A binder for this site on a pentapeptide repeat-containing protein from Gilliamella faced a mixed chemical problem. Exposed aromatic rings lay among charged loop residues, and covering the rings risked cutting those charges off from water without giving them new partners.

The target sequence was: MDICKINEILKKHKIWLTSNGKNGCQIELDADLSYSKIVGADLRCASLDDSNLTNAKLSYTNLKGAELGFCNLEWAELCYTNLESVNLSFSNLKNADLRYANLSHANLYRAVLQSANLRGADLRYADLSETDLRDVDLS

The starting nanobody, numbered sequentially like the target, was: QVQLQESGGGLVQPGGSLRLSCAASGSVDSIFYMGWYRQAPGKQRELVAAISRKSSTAYADSVKGRFTISRDNAKNTVYLQMNSLKPEDTAVYYCTAQLRRERDPYWGQGTQVTVSS

Structure prediction before any mutation:
Amino acid sequence: MDICKINEILKKHKIWLTSNGKNGCQIELDADLSYSKIVGADLRCASLDDSNLTNAKLSYTNLKGAELGFCNLEWAELCYTNLESVNLSFSNLKNADLRYANLSHANLYRAVLQSANLRGADLRYADLSETDLRDVDLS
Amino acid sequence: QVQLQESGGGLVQPGGSLRLSCAASGSVDSIFYMGWYRQAPGKQRELVAAISRKSSTAYADSVKGRFTISRDNAKNTVYLQMNSLKPEDTAVYYCTAQLRRERDPYWGQGTQVTVSS
Repeated sequence: MDICKINEILKKHKIWLTSNGKNGCQIELDADLSYSKIVGADLRCASLDDSNLTNAKLSYTNLKGAELGFCNLEWAELCYTNLESVNLSFSNLKNADLRYANLSHANLYRAVLQSANLRGADLRYADLSETDLRDVDLS
Repeated sequence: QVQLQESGGGLVQPGGSLRLSCAASGSVDSIFYMGWYRQAPGKQRELVAAISRKSSTAYADSVKGRFTISRDNAKNTVYLQMNSLKPEDTAVYYCTAQLRRERDPYWGQGTQVTVSS
């Protein structure tokens, strides 16, 4: 996806957030965002389910309450990301970098976290039912 | 709000096949996945299969290679093709729909599948 389109989408989403949904446009994408660089963006309550986010650079983003179910986030950079109450059910986070991410209250039901780096991450109250945690770094 | 109408259960011999259907109506544009759970007497309800809006699928290990979930977007309907049925597959099968921004899915009323000789 072209960076000018990404920036337009982010702008409309911010207006949607700050107007309580009255103006702007909520992000509702099921697109290929692999290798995208959207560091530090405000993506609260974005609907990104079924998206390809492989190798995406998402560190320092605010994804609180976002819908990220059935996403491919393999090798994604999610350091210091606010993922509080995010829906990541059925998502592939294999080899993702989640150091110091806030995953409190996140839905990780049947997510794949094999070889993910969760050092310093907050997982309190997260749903880890049936999650693949093989080789996860939690140190 | 979403309403789910299930059909296709019944009695079948081991090795047989059944096809379950679940039609969704109401706020169907808000659904981010649909699926099937099952519950046998005395057991916890367990996932059987799920399918996303783009037809990405997930299956329980116990049904991989035997069951296939699919969808017809024009009819807002999901199907579960169950082949090579075993007595261990006997359960009430529930259709589910998970909506965006909602923690709890919607559930159908359930349909009985019985596999016995």

All structures and binding outcomes here were computed rather than measured, and may be mistaken. Each variant was built on the best design so far, called the working design.

The first variant combined S52->W and S56->D in CDR2. Both serines lay against target F70, and S52 hydrogen-bonded to target D50. By the model, the variant was far less likely to bind, and it was dropped. It could not be placed reliably, though crowding by tryptophan or repulsion between aspartate and target D50 was plausible.

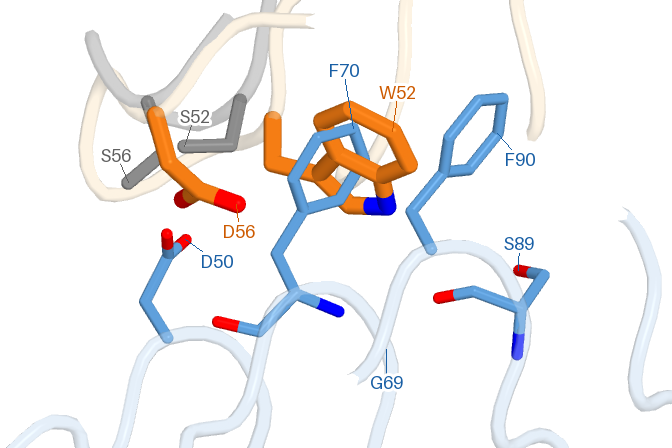
S52->W and S56->D are laid onto the earlier pose near target D50 and F70, with old side chains gray, new ones orange and target residues blue. Dashes in these pictures mark polar contacts in a single prediction; the text follows the consensus of the predictions, so the two can differ.

Next, S52->F was paired with F32->Y in CDR1, where F32 had touched target D49, G69, F70 and N87. The predicted chance of binding fell steeply, and the pair was discarded. No dependable structure emerged, but a ring may not have fitted where the serine sat.

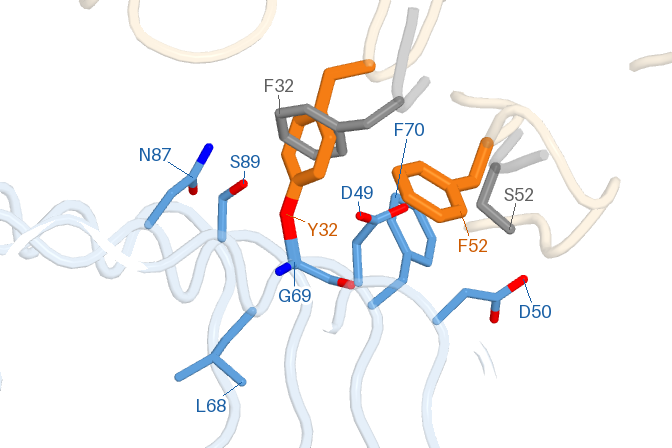
F32->Y and S52->F appear with target D49, D50 and F70.

F32->Y was then tried with K54->P in CDR2. K54 had touched target D30 and D50, hydrogen-bonding to the backbone of D30. The model rated binding much less likely, so the starting design stayed. Proline might have distorted the loop, but without a trustworthy pose its effect could not be separated from the tyrosine's.

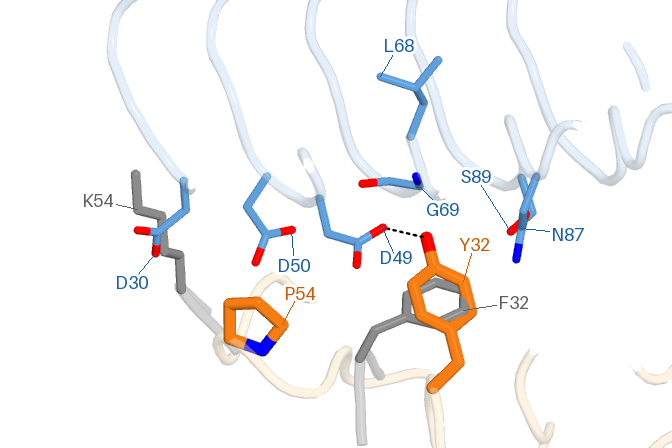
F32->Y and K54->P are shown near target D30, D49 and D50.

S56->T, beside target F70, came with R101->T in CDR3. R101 had formed a salt bridge with target E67 and hydrogen bonds to the backbones of target C45 and G65. Binding was about as likely as before in the model, and neither edit was kept. T56 gained a hydrogen bond to target D50, while T101 made no lasting contact and binder L47 came away from target F90. Gains and losses may have cancelled.

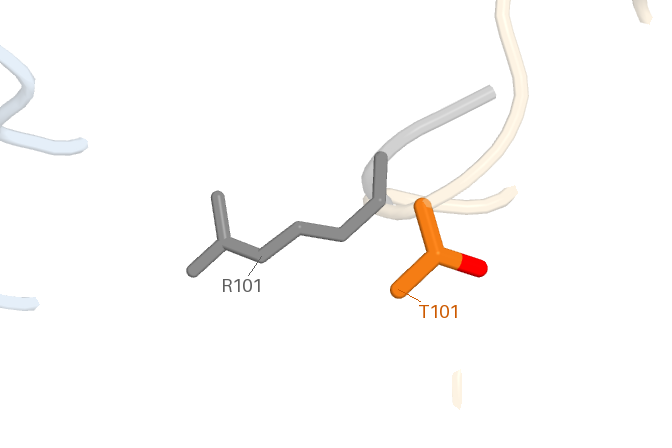
R101->T is shown with the old binder laid onto the new pose and no target residue close enough to draw.

Another variant made K54->A and R101->F, replacing the lysine at target D30 and D50 and the arginine at target C45, G65 and E67. It was more likely to bind, by the model, and became the working design. A54 rested on target D50 and hydrogen-bonded to it through the binder's backbone. F101 lay against target C45 and E67 and kept a backbone hydrogen bond to E67, while binder R100 lost its salt bridge to target D49. Close packing may have been worth more than exposed charge pairs, although neither edit was tested alone.

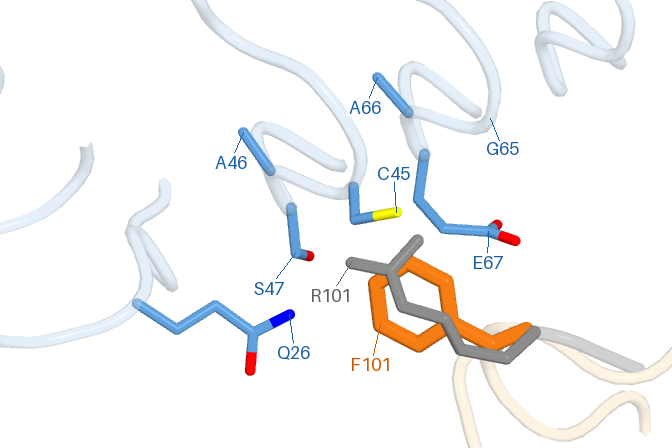
R101->F is drawn among target C45, A46 and E67.

S52->G removed the hydroxyl that bonded to target D50, and the accompanying T57->I changed a CDR2 residue that only grazed target F70. Predicted binding became less likely, and both were set aside. G52 made only faint contact and I57 remained peripheral. New contacts elsewhere, including a salt bridge from binder R53 to target D49, apparently did not compensate.

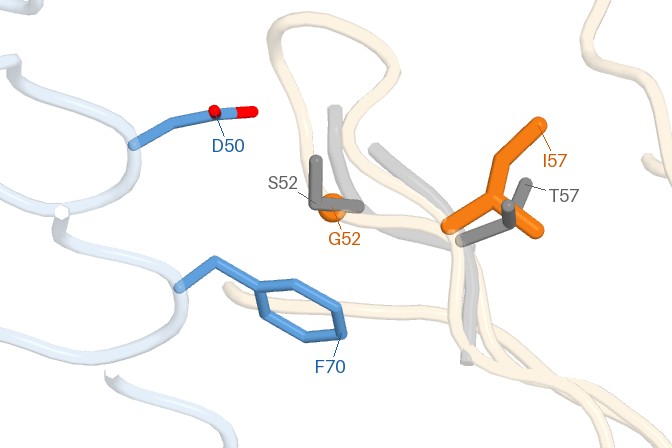
S52->G and T57->I appear beside target D50 and F70.

On its own, S52->N put an amide in place of the serine against target D50 and F70. The model judged this variant far less likely to bind, and serine stayed. No reliable pose was found. Since even a modestly larger polar residue fared badly, the position probably needed both serine's size and its hydroxyl.

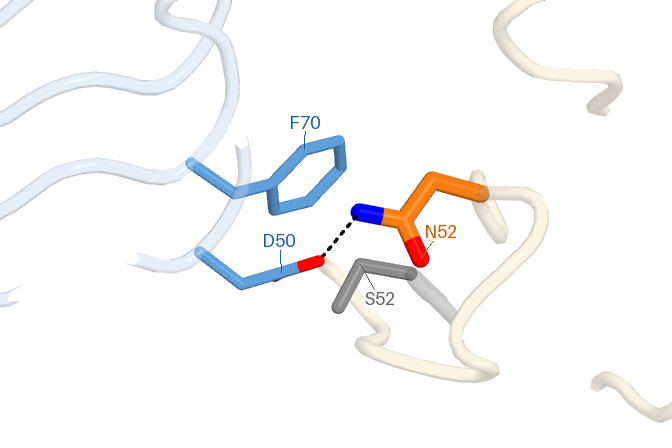
S52->N is shown with target D50 and F70.

A58->N changed a CDR2 alanine that rested on target F90. Binding became more likely in the model, and the edit joined the working design. N58 still touched F90 and added a hydrogen bond to target R110. An amide oxygen can accept a hydrogen bond from arginine, which probably explained the gain.

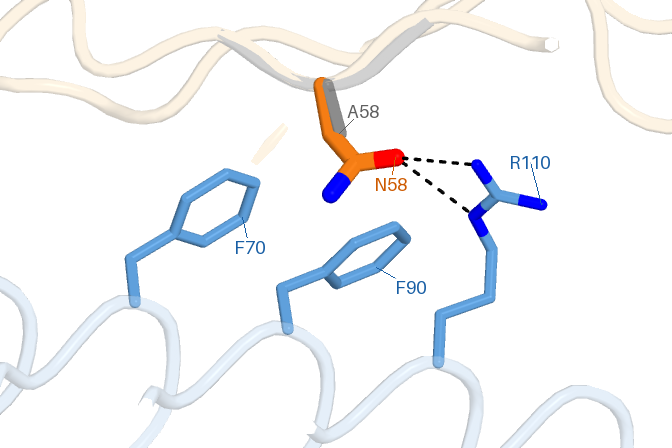
A58->N is drawn with target F70, F90 and R110.

F32->W and S56->K followed. In the working design, F32 covered target D49, G69 and F70, while S56 touched target F70 and by now hydrogen-bonded to target D50. The computed likelihood of binding hardly moved, and the edits were not retained. W32 covered the same residues, and K56 lay along target D50 and F70, bonding to the backbone of D50. The larger side chains seemingly did much the same jobs.

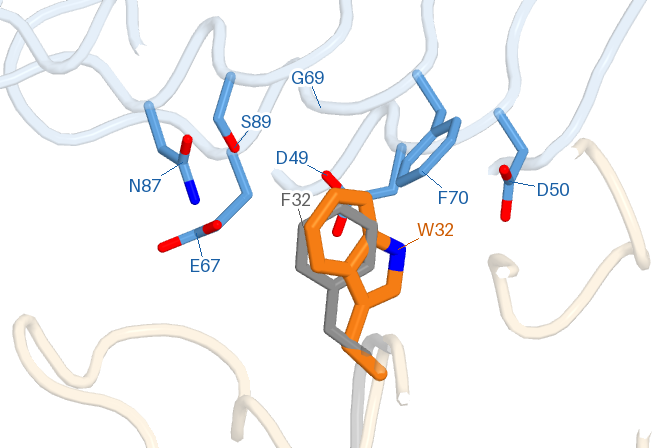
F32->W appears near target D49, G69 and F70.

S56->V and N58->E replaced the hydrogen-bond partners of target D50 and R110, respectively. This pair left the nanobody much less likely to bind, by the model, and was rejected. Its placement was too uncertain to show why. Valine lacks a hydroxyl, and glutamate brought a negative charge toward target F90, so either could have contributed.

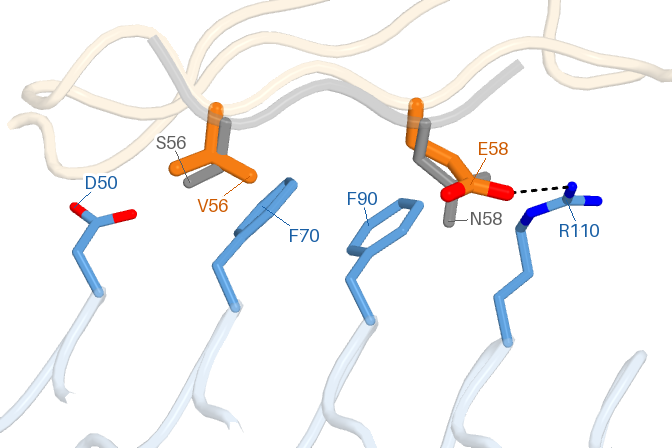
S56->V and N58->E are shown with target D50, F70, F90 and R110.

N58->G deleted the side chain that met target F90 and R110. The modelled prospect of binding dropped sharply, so asparagine remained. There was no credible structure to inspect, but lost packing, a lost hydrogen bond and a looser backbone were all reasonable suspects.

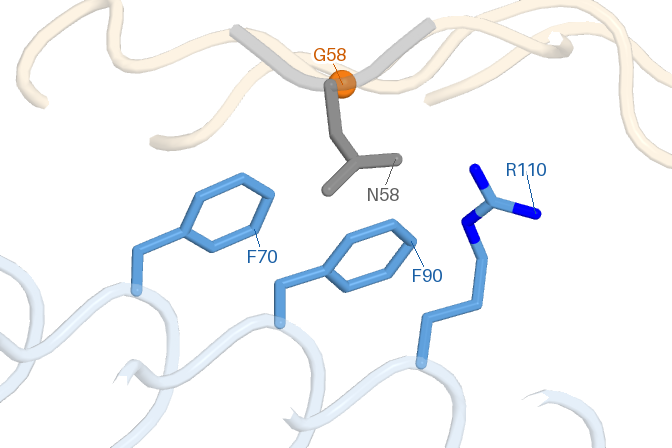
N58->G is drawn beside target F70, F90 and R110.

In CDR1, S30->R was combined with Y33->I. S30 had no persistent target contact, whereas Y33 lay on target F70 and F90. The model found the variant more likely to bind, and both edits were carried forward. I33 touched both rings, and R30 stayed clear of the target. Binder F32 also reached target D50, and binder N58 reached target F70. The smaller isoleucine may have let its neighbors settle closer, though arginine's attraction to an acidic surface could also have helped.

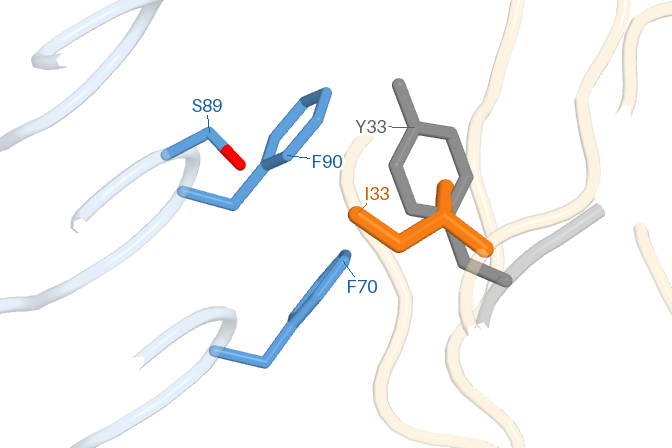
Y33->I appears with target F70, S89 and F90.

D29->S removed a CDR1 charge that had no regular partner on the target. Predicted binding was essentially unchanged, and D29 was left in place. Serine found no partner either, suggesting that this position lay outside the interface.

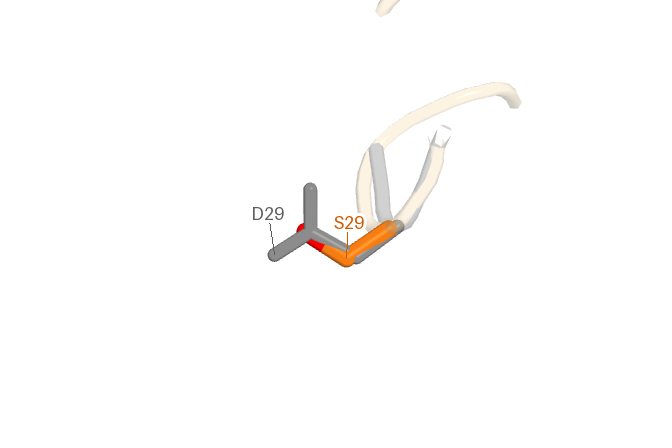
D29->S is shown with no target residue near enough to draw.

F32->S removed the ring on target D49, D50, G69 and F70, while S56->N altered a neighbor of target D50 and F70. The variant was about equally likely to bind, by the model, and was not adopted. S32 merely brushed target D49, and N56 preserved serine's contacts. Binder A54 lost its hydrogen bond to target D50, but binder R100 gained a salt bridge to target E28, perhaps offsetting the losses.

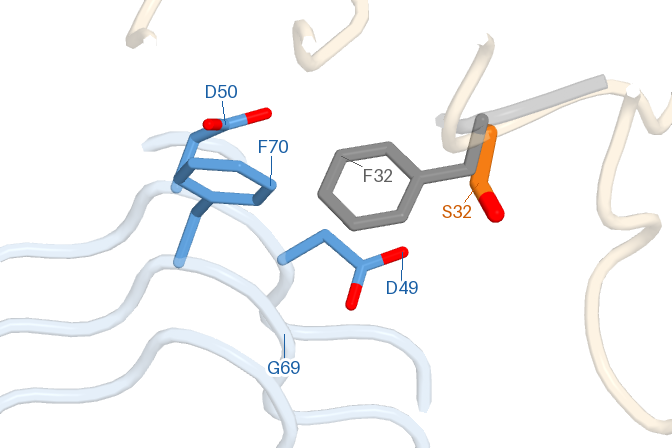
F32->S is drawn near target D49, D50 and F70.

F32->L exchanged the same ring, on the same target patch, for a branched aliphatic group. The model made binding less likely, and phenylalanine was kept. L32 touched target E67 instead, while binder R53 and R100 formed salt bridges to target D49 and E28, respectively. These contacts did not explain why leucine cost more than the variant with serine there.

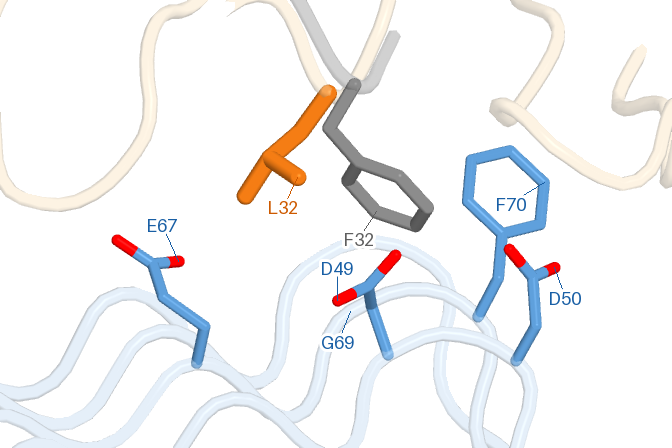
F32->L appears with target D49, E67 and F70.

The best design overall carried S30->R, Y33->I, K54->A, A58->N and R101->F, and was predicted to be far more likely to bind than the start. Its sequence was: QVQLQESGGGLVQPGGSLRLSCAASGSVDRIFIMGWYRQAPGKQRELVAAISRASSTNYADSVKGRFTISRDNAKNTVYLQMNSLKPEDTAVYYCTAQLRFERDPYWGQGTQVTVSS

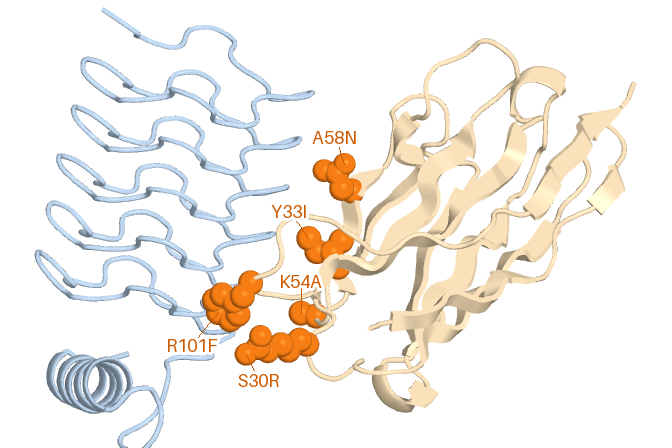
The final complex is shown with the target pale blue, the binder pale orange and the changed side chains as orange spheres.

The predictions favored a binder that covered target F70 and F90 with modestly sized side chains, including I33, L47 and A50, and surrounded them with neutral hydrogen-bond partners. The clearest preferences were serine at binder position 52, facing target D50, and asparagine at 58, between the rings and target R110. Binder Y37 and the backbone of Y59 added hydrogen bonds to target Y109 and R110. Binder A54 at target D50 and F101 against target C45, A46 and E67 were favored together over the original basic residues.

Binder position 56 tolerated threonine, asparagine and lysine, all hydrogen-bond donors, and position 32 tolerated tryptophan or serine in place of phenylalanine, each in a paired variant. The predictions argued against enlarging or removing the side chain at 52, glycine at 58 and leucine at 32. Less certainly, because they came only in pairs, they also disfavored tyrosine at 32, proline at 54, valine at 56 and acidic residues at 56 or 58.